Side-chain swaps in a nanobody against a CBS domain protein

The target, a CBS domain-containing protein from Sphingomonadaceae: MKASDIMTLGAATTTATTSLAAAIKCMSDHRISALPVLDEEGHLQGIVTEGDFFRQDLGPFRLDALVGIGAEERERSLASMTVAEIMSRQPITVDGGESLQEAIAIMEGRRVKRLPVTSDGKLVGLLSRADILRALIAD

The starting binder, a nanobody of 117 residues: QLQLVESGGGLVQAGGSMRLSCAASGFIGDRPAGWHRQAPGKQRELVAKIFLDLLTYDDSVKGRFTISRDNTKNTVYLQMNSLKVEDTAVYYCAAQGPDDTPNRWYWGQGTQVTVSS

The predicted pose of the binder on its target:
């Protein structure tokens, strides 16, 4: 059983120049916690997660500062910030042809909840823990 | 492992102009970069930032300051015109580095800008 056999197709994605306001809205509207970040050719540039908003210790993004200002000022600030400012630039991925056992090993060893699935560097799907669990009972 | 060195600061009269430079030890042309400042007794605040073709300015400097970059020199600039006493601060360069560490930001040591009336 391969990653490409069980992965989720048509996952929501974003770009490096997308505003943080738009990325948050996208995650909220789709009820998802992670967005693969693609270039114009569909190659994976990175990933942005809900957790990334809480882990900006060294950068200019300050979640606590945004909470402390007014709603209009907060919206303008988020609109002026981009996904590139907080995204992980080398996301942990799996090739679509890799075994399910290898995908599980990556998730456990690297402590990630989801793996972008790639083929020749392009995003072809998203593999979640839920996808793996569903696959266990499908056969 | 990215190093950022600011230069170009100093003393200038109100209404004058000054250009700050931030030299990076590696390529940052495809990365977010910017200028922040900290006046005595205040928190560090954004002045201007650049990412690809996207430029952002704090309202207090819009129309007076211009951020730019020269990727052949790995350098980010801040052109400051019509300077006011309120612009007096230490100016810091910040940029994301080229290394593989996610969300790794680097800061320079700062350069003092003093605007006299």
């Amino acid at each position: 059983m391969k990653a490409s056999d069980i992965m989720t197709l048509g996952a929501a994605t974003t770009t490096a120049t997308t505003s943080l306001a738009a990325a948050i809205k996208c995650m909220s509207d789709h009820r998802i916690s992670a967005l693969p970040v693609l270039d114009e050719e569909g190659h994976l540039q990175g990933i942005v997660t809900e957790g990334d908003f809480f882990r900006q210790d060294l950068g200019p993004f300050r979640l606590d500062a945004l909470v402390g200002i007014g709603a209009e000022e907060r919206e303008r600030s988020l609109a002026s910030m981009t996904v590139a400012e907080i995204m992980s630039r080398q996301p942990i991925t799996v090739d679509g042809g890799e075994s399910l056992q290898e995908a599980i090993a990556i998730m456990e060893g690297r402590r990630v909840k989801r793996l972008p699935v790639t083929s020749d560097g392009k995003l072809v799907g998203l593999l979640s823990r839920a996808d793996i669990l569903r696959a266990l009972i499908a056969d | 492992q990215l190093q950022l060195v600011e230069s170009g600061g100093g003393l200038v009269q109100a209404g004058g102009s000054m250009r700050l430079s931030c030299a990076a030890s590696g390529f940052i042309g495809d990365r977010p970069a910017g200028w922040h400042r900290q006046a005595p007794g205040k928190q560090r605040e954004l002045v201007a930032k650049i990412f690809l073709d996207l430029l952002t300015y704090d309202d207090s400097v819009k129309g007076r300051f211009t951020i730019s970059r020269d990727n052949t020199k790995n350098t980010v600039y801040l052109q400051m015109n019509s300077l006011k006493v309120e612009d007096t601060a230490v100016y810091y360069c910040a940029a994301q580095g080229p290394d593989d560490t996610p969300n790794r930001w680097y800061w320079g040591q700062g350069t003092q800008v003093t605007v006299s009336s």

The site centred on target residues S80 to Q90, a stretch of helix and loop containing the acidic E85 and the basic R89. Nearby target loops supplied A16, T17, R55 and L58 to P60. All structures and changes in binding were computed by a model, not measured. Numbering runs sequentially along each chain and follows no antibody scheme. Each design was made from the best one so far, called the reference, and compared with it.

The first design carried R31D in the binder's CDR1 loop, and predicted binding was reduced. R31 had rested against target R89 despite their shared positive charge. Aspartate might have seemed the better partner, but the model could not place this design reliably. The long arginine side chain may have offered packing that outweighed the repulsion.

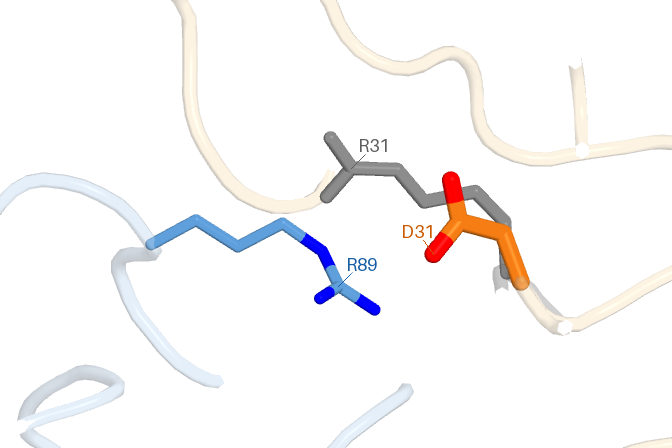
R31D overlaid on the reference pose near target R89, with the old side chain gray, the new one orange and the target blue. Only one of the repeated predictions is pictured each time, with dashes for its possible hydrogen bonds; only those that persist from model to model count as bonds in the text.

With F51H in CDR2, the nanobody was less likely to bind, by the model. F51 had covered target A16, T17, T82 and A84, and the histidine design had no dependable pose. A smaller, more polar ring probably suited this methyl-rich patch less well.

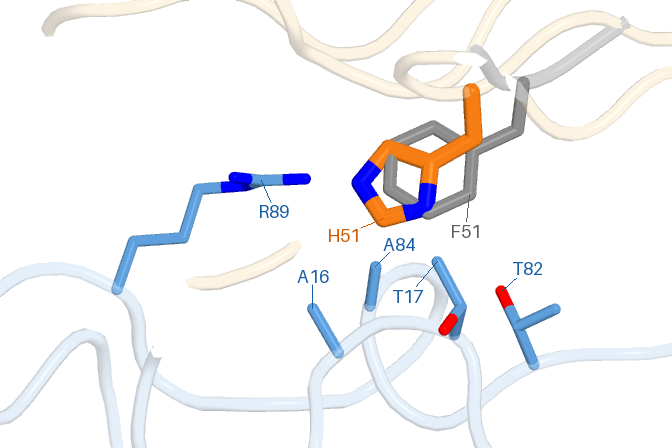
F51H with target A16, T17, T82, A84 and R89.

T56V, also in CDR2, reduced predicted binding. T56 had only grazed target S80, and the valine design's position was uncertain. Valine has threonine's shape without its hydroxyl, but so faint a contact did little to explain the loss.

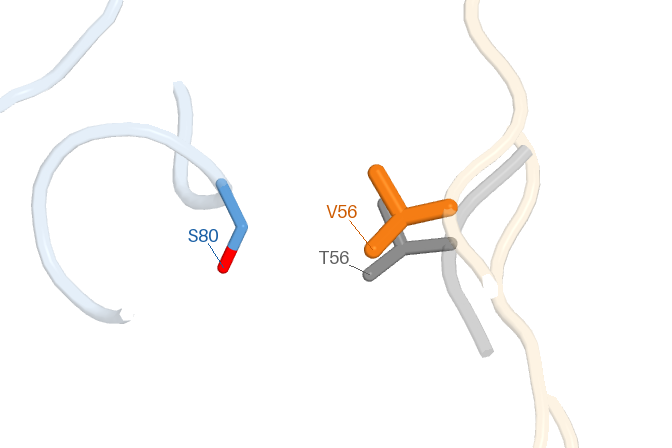
T56V beside target S80.

T56H at the same position greatly improved predicted binding. Histidine packed against target S80, perhaps because its ring reached across a gap that threonine and valine left open. Elsewhere, the backbone of binder D99 gained a hydrogen bond to target Q90, and the binder's framework residue W107 settled on target P60. This design became the reference.

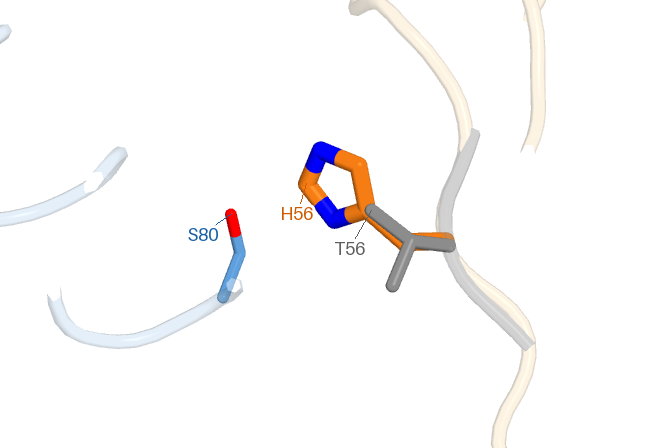
T56H beside target S80.

Q96I and G97D, made together in CDR3, left the design much less likely to bind, by the model. Q96 had hydrogen-bonded to target R89 and the backbone of target A84 and E85, while G97 had no consistent contact. No clear pose emerged. Isoleucine's side chain cannot make those bonds, and replacing glycine can restrict a loop, so either swap could have been responsible.

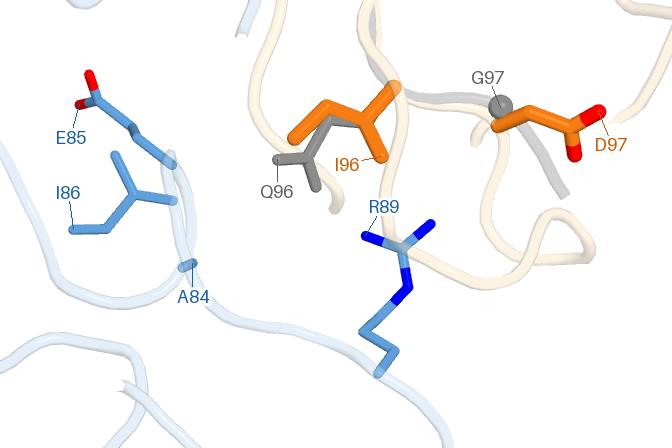
Q96I and G97D overlaid on the reference pose, with target A84, E85, I86 and R89.

Predicted binding was sharply reduced by R31A. Alanine removed both the like charge beside target R89 and most of the side chain that had lain against it, and the complex became uncertain. As with aspartate, the result suggested that arginine's packing mattered more than its repulsion.

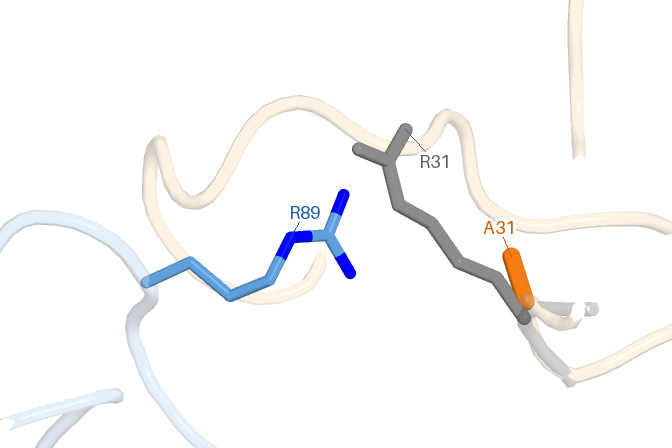
R31A overlaid on the reference pose, with target R89.

The next design combined K49N in CDR2 with D99R in CDR3, and predicted binding was greatly reduced. K49 had formed a salt bridge with target E85 and a hydrogen bond to the backbone of target S80, while D99's backbone had bonded to target Q90. The model found no reliable arrangement. Losing the salt bridge, adding positive charge near target R89, or both may have hurt.

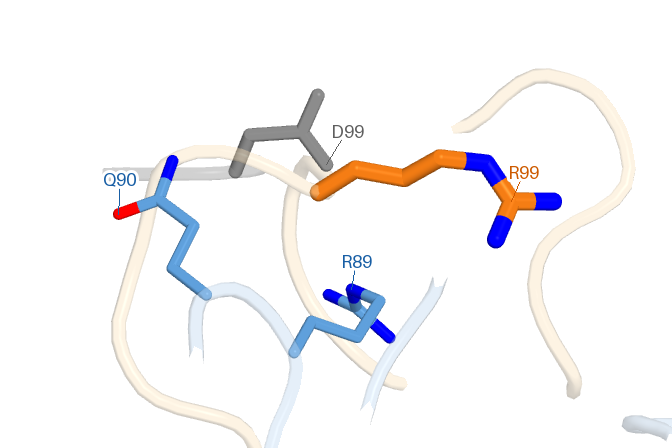
D99R overlaid on the reference pose, with target R89 and Q90.

L54V in CDR2 made binding much less likely, by the model. L54 had leaned on target T17, and the valine design could not be placed with confidence. Both residues are hydrophobic, so valine's shorter reach, or its branching close to the backbone, was a plausible cause.

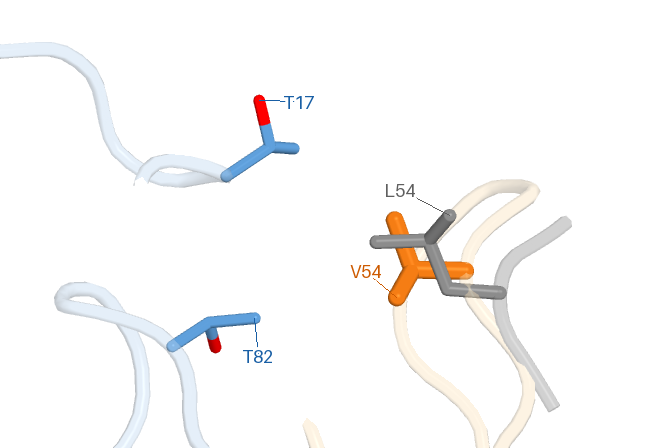
L54V with target T17 and T82.

Pairing P98F with N103D in CDR3 strongly reduced predicted binding. In the reference, P98 had no lasting target contact and N103 lay against target M87. The new contacts could not be established. Removing proline may have loosened the loop, or aspartate's charge may have been unwelcome, but this design could not separate the two.

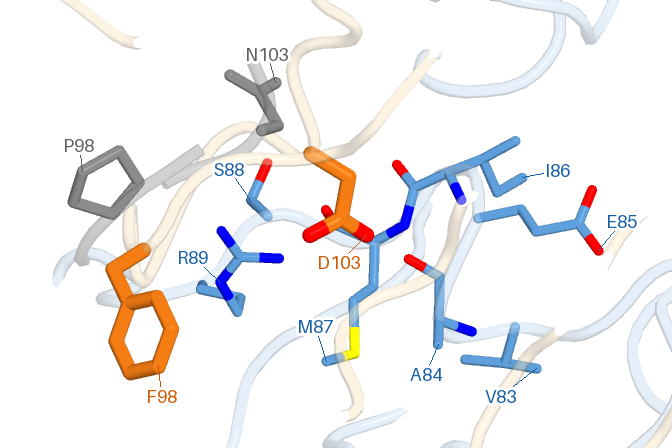
P98F and N103D overlaid on the reference pose, with target V83 through R89.

F51Y and N103S came together, and predicted binding was improved. Y51 kept an aromatic ring on target A16, T17 and A84, though without the T82 contact. S103 hydrogen-bonded to the backbone of target M87 and touched target R89. Binder P102 also met target R55, while binder D99 lost its bond to target Q90. Neither swap could be credited alone, and both were carried into the new reference.

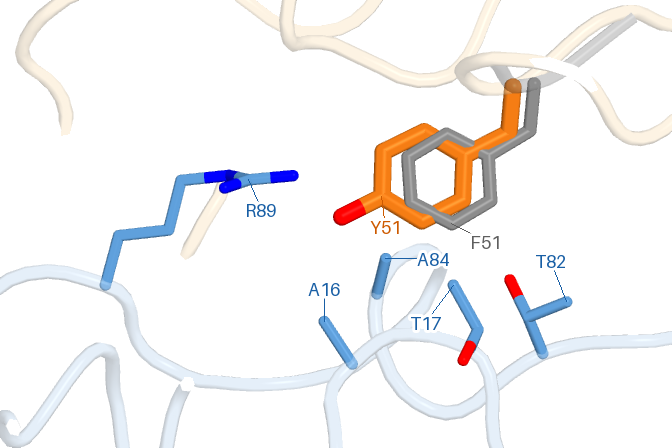
F51Y with target A16, T17, T82, A84 and R89.

After P102Q in CDR3, predicted binding was essentially unchanged. Proline had packed against target R55, whereas glutamine hydrogen-bonded to it through both backbone and side chain. Such bonds must compete with water, which may have made the trade an even one. The reference kept P102.

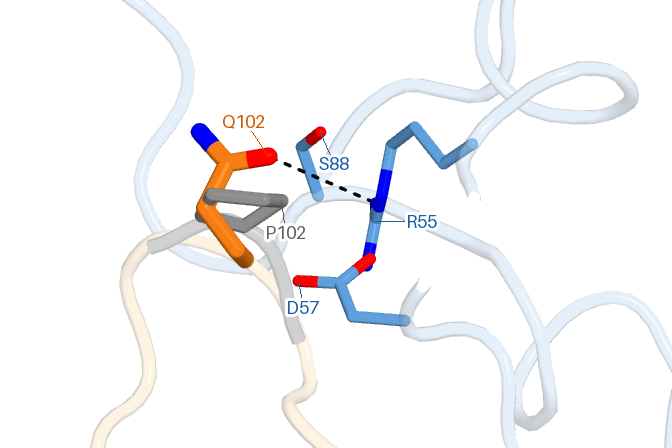
P102Q with target R55, D57 and S88.

A design with D30W and R31Q in CDR1 was far less likely to bind, by the model. D30 had only brushed target R89, while R31 had packed against it, and the new design lacked a trustworthy pose. This fitted the earlier losses at position 31, although the bulky tryptophan could also have contributed.

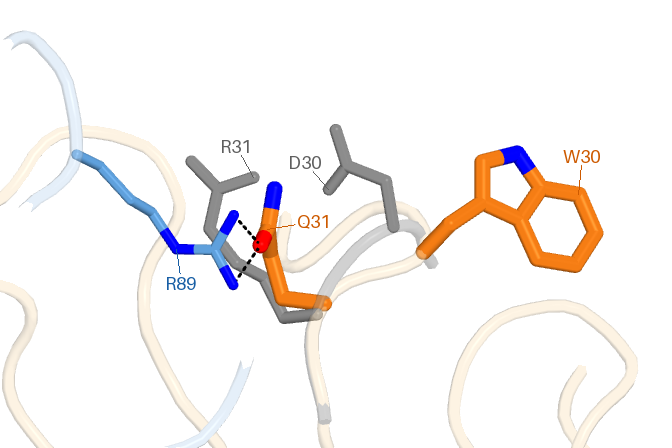
D30W and R31Q beside target R89.

S103D on its own greatly reduced predicted binding. S103 had bonded to the backbone of target M87 and touched target R89, and with aspartate the model settled on no clear complex. Charged aspartate cannot donate a side-chain hydrogen bond as serine and asparagine can, so it probably sat poorly near the target's backbone carbonyls.

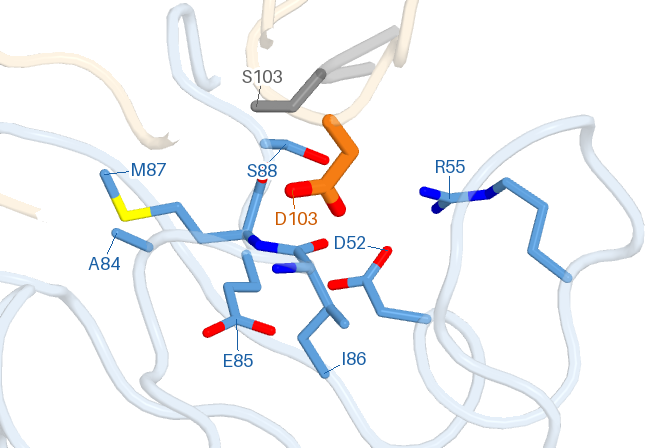
S103D overlaid on the reference pose, with target D52, R55 and A84 through S88.

Predicted binding was reduced with Q96K. Lysine kept the bond to target A84's backbone and added one to target M87's, but lost glutamine's bonds to target E85 and R89. Binder D30 and D99 gained salt bridges with target R89, while binder R31 stopped packing against it. The new salt bridges apparently did not make up for the arrangement they replaced.

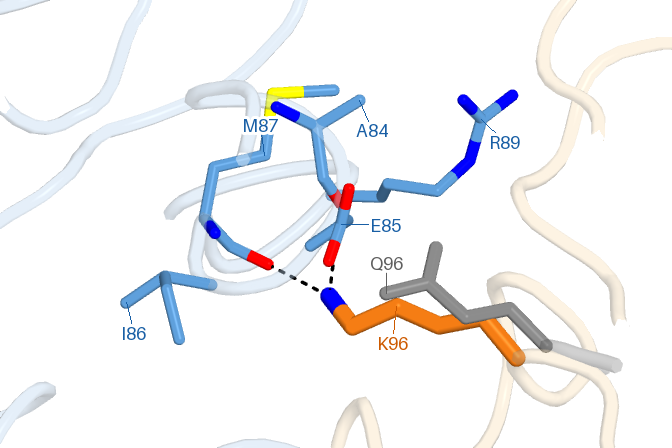
Q96K with target A84, E85, I86, M87 and R89.

K49M left the nanobody much less likely to bind, by the model. Methionine approaches lysine in length but can supply neither its salt bridge to target E85 nor its hydrogen bond to target S80. The design had no convincing placement, suggesting that lysine's charged tip was what mattered.

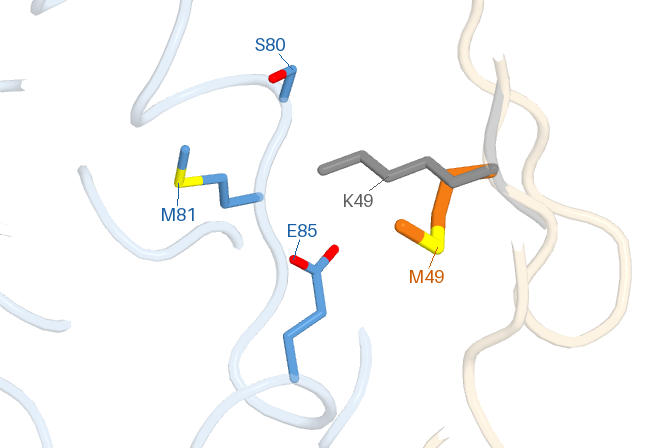
K49M overlaid on the reference pose, with target S80, M81 and E85.

T101G in CDR3 improved predicted binding. T101 had scarcely reached target Q90, whereas G101 made a backbone-to-backbone hydrogen bond with target R89. Binder S103 gained a similar bond with target M87, and binder D100 packed against target Q90, although binder P102 left target R55. Glycine's flexibility probably let the two backbones lie closer together. This design became the reference.

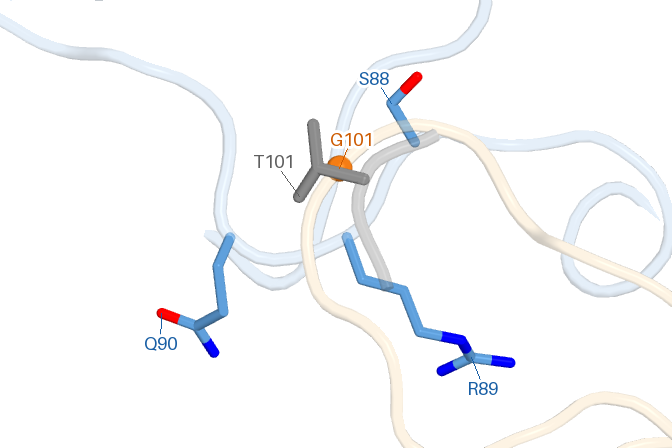
T101G with target S88, R89 and Q90.

The best design overall therefore carried F51Y, T56H, T101G and N103S. By the model, it was far more likely to bind than the start, and its interface was predicted with confidence.

Its sequence: QLQLVESGGGLVQAGGSMRLSCAASGFIGDRPAGWHRQAPGKQRELVAKIYLDLLHYDDSVKGRFTISRDNTKNTVYLQMNSLKVEDTAVYYCAAQGPDDGPSRWYWGQGTQVTVSS

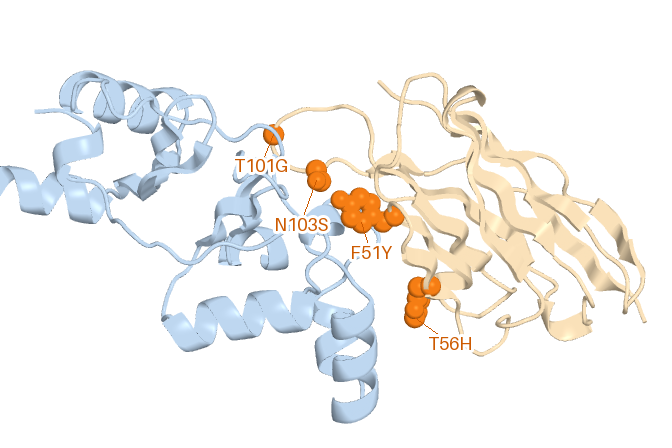
The whole final complex, with the target pale blue, the binder pale orange and the side chains that differ from the start as orange spheres.

The predictions favored a binder that met the target's S80 to Q90 stretch with well-placed polar groups. On the binder, that meant lysine at 49 for target E85, glutamine at 96 for the target backbone and R89, and a small neutral hydrogen-bond donor at 103, with glycine at 101 apparently helping the backbones pair. For packing, they favored a phenylalanine or tyrosine ring at 51 and leucine at 54 near target T17, histidine at 56 against target S80, and arginine at 31 along target R89. Binder P32, W105 and W107 also contacted the target, but were never swapped.

The predictions disfavored shortening binder residues 31 or 54, removing the charge at 49, and placing histidine at 51, valine at 56, lysine at 96 or aspartate at 103. Around target R89 in particular, they favored packing and hydrogen bonds over simply matching opposite charges.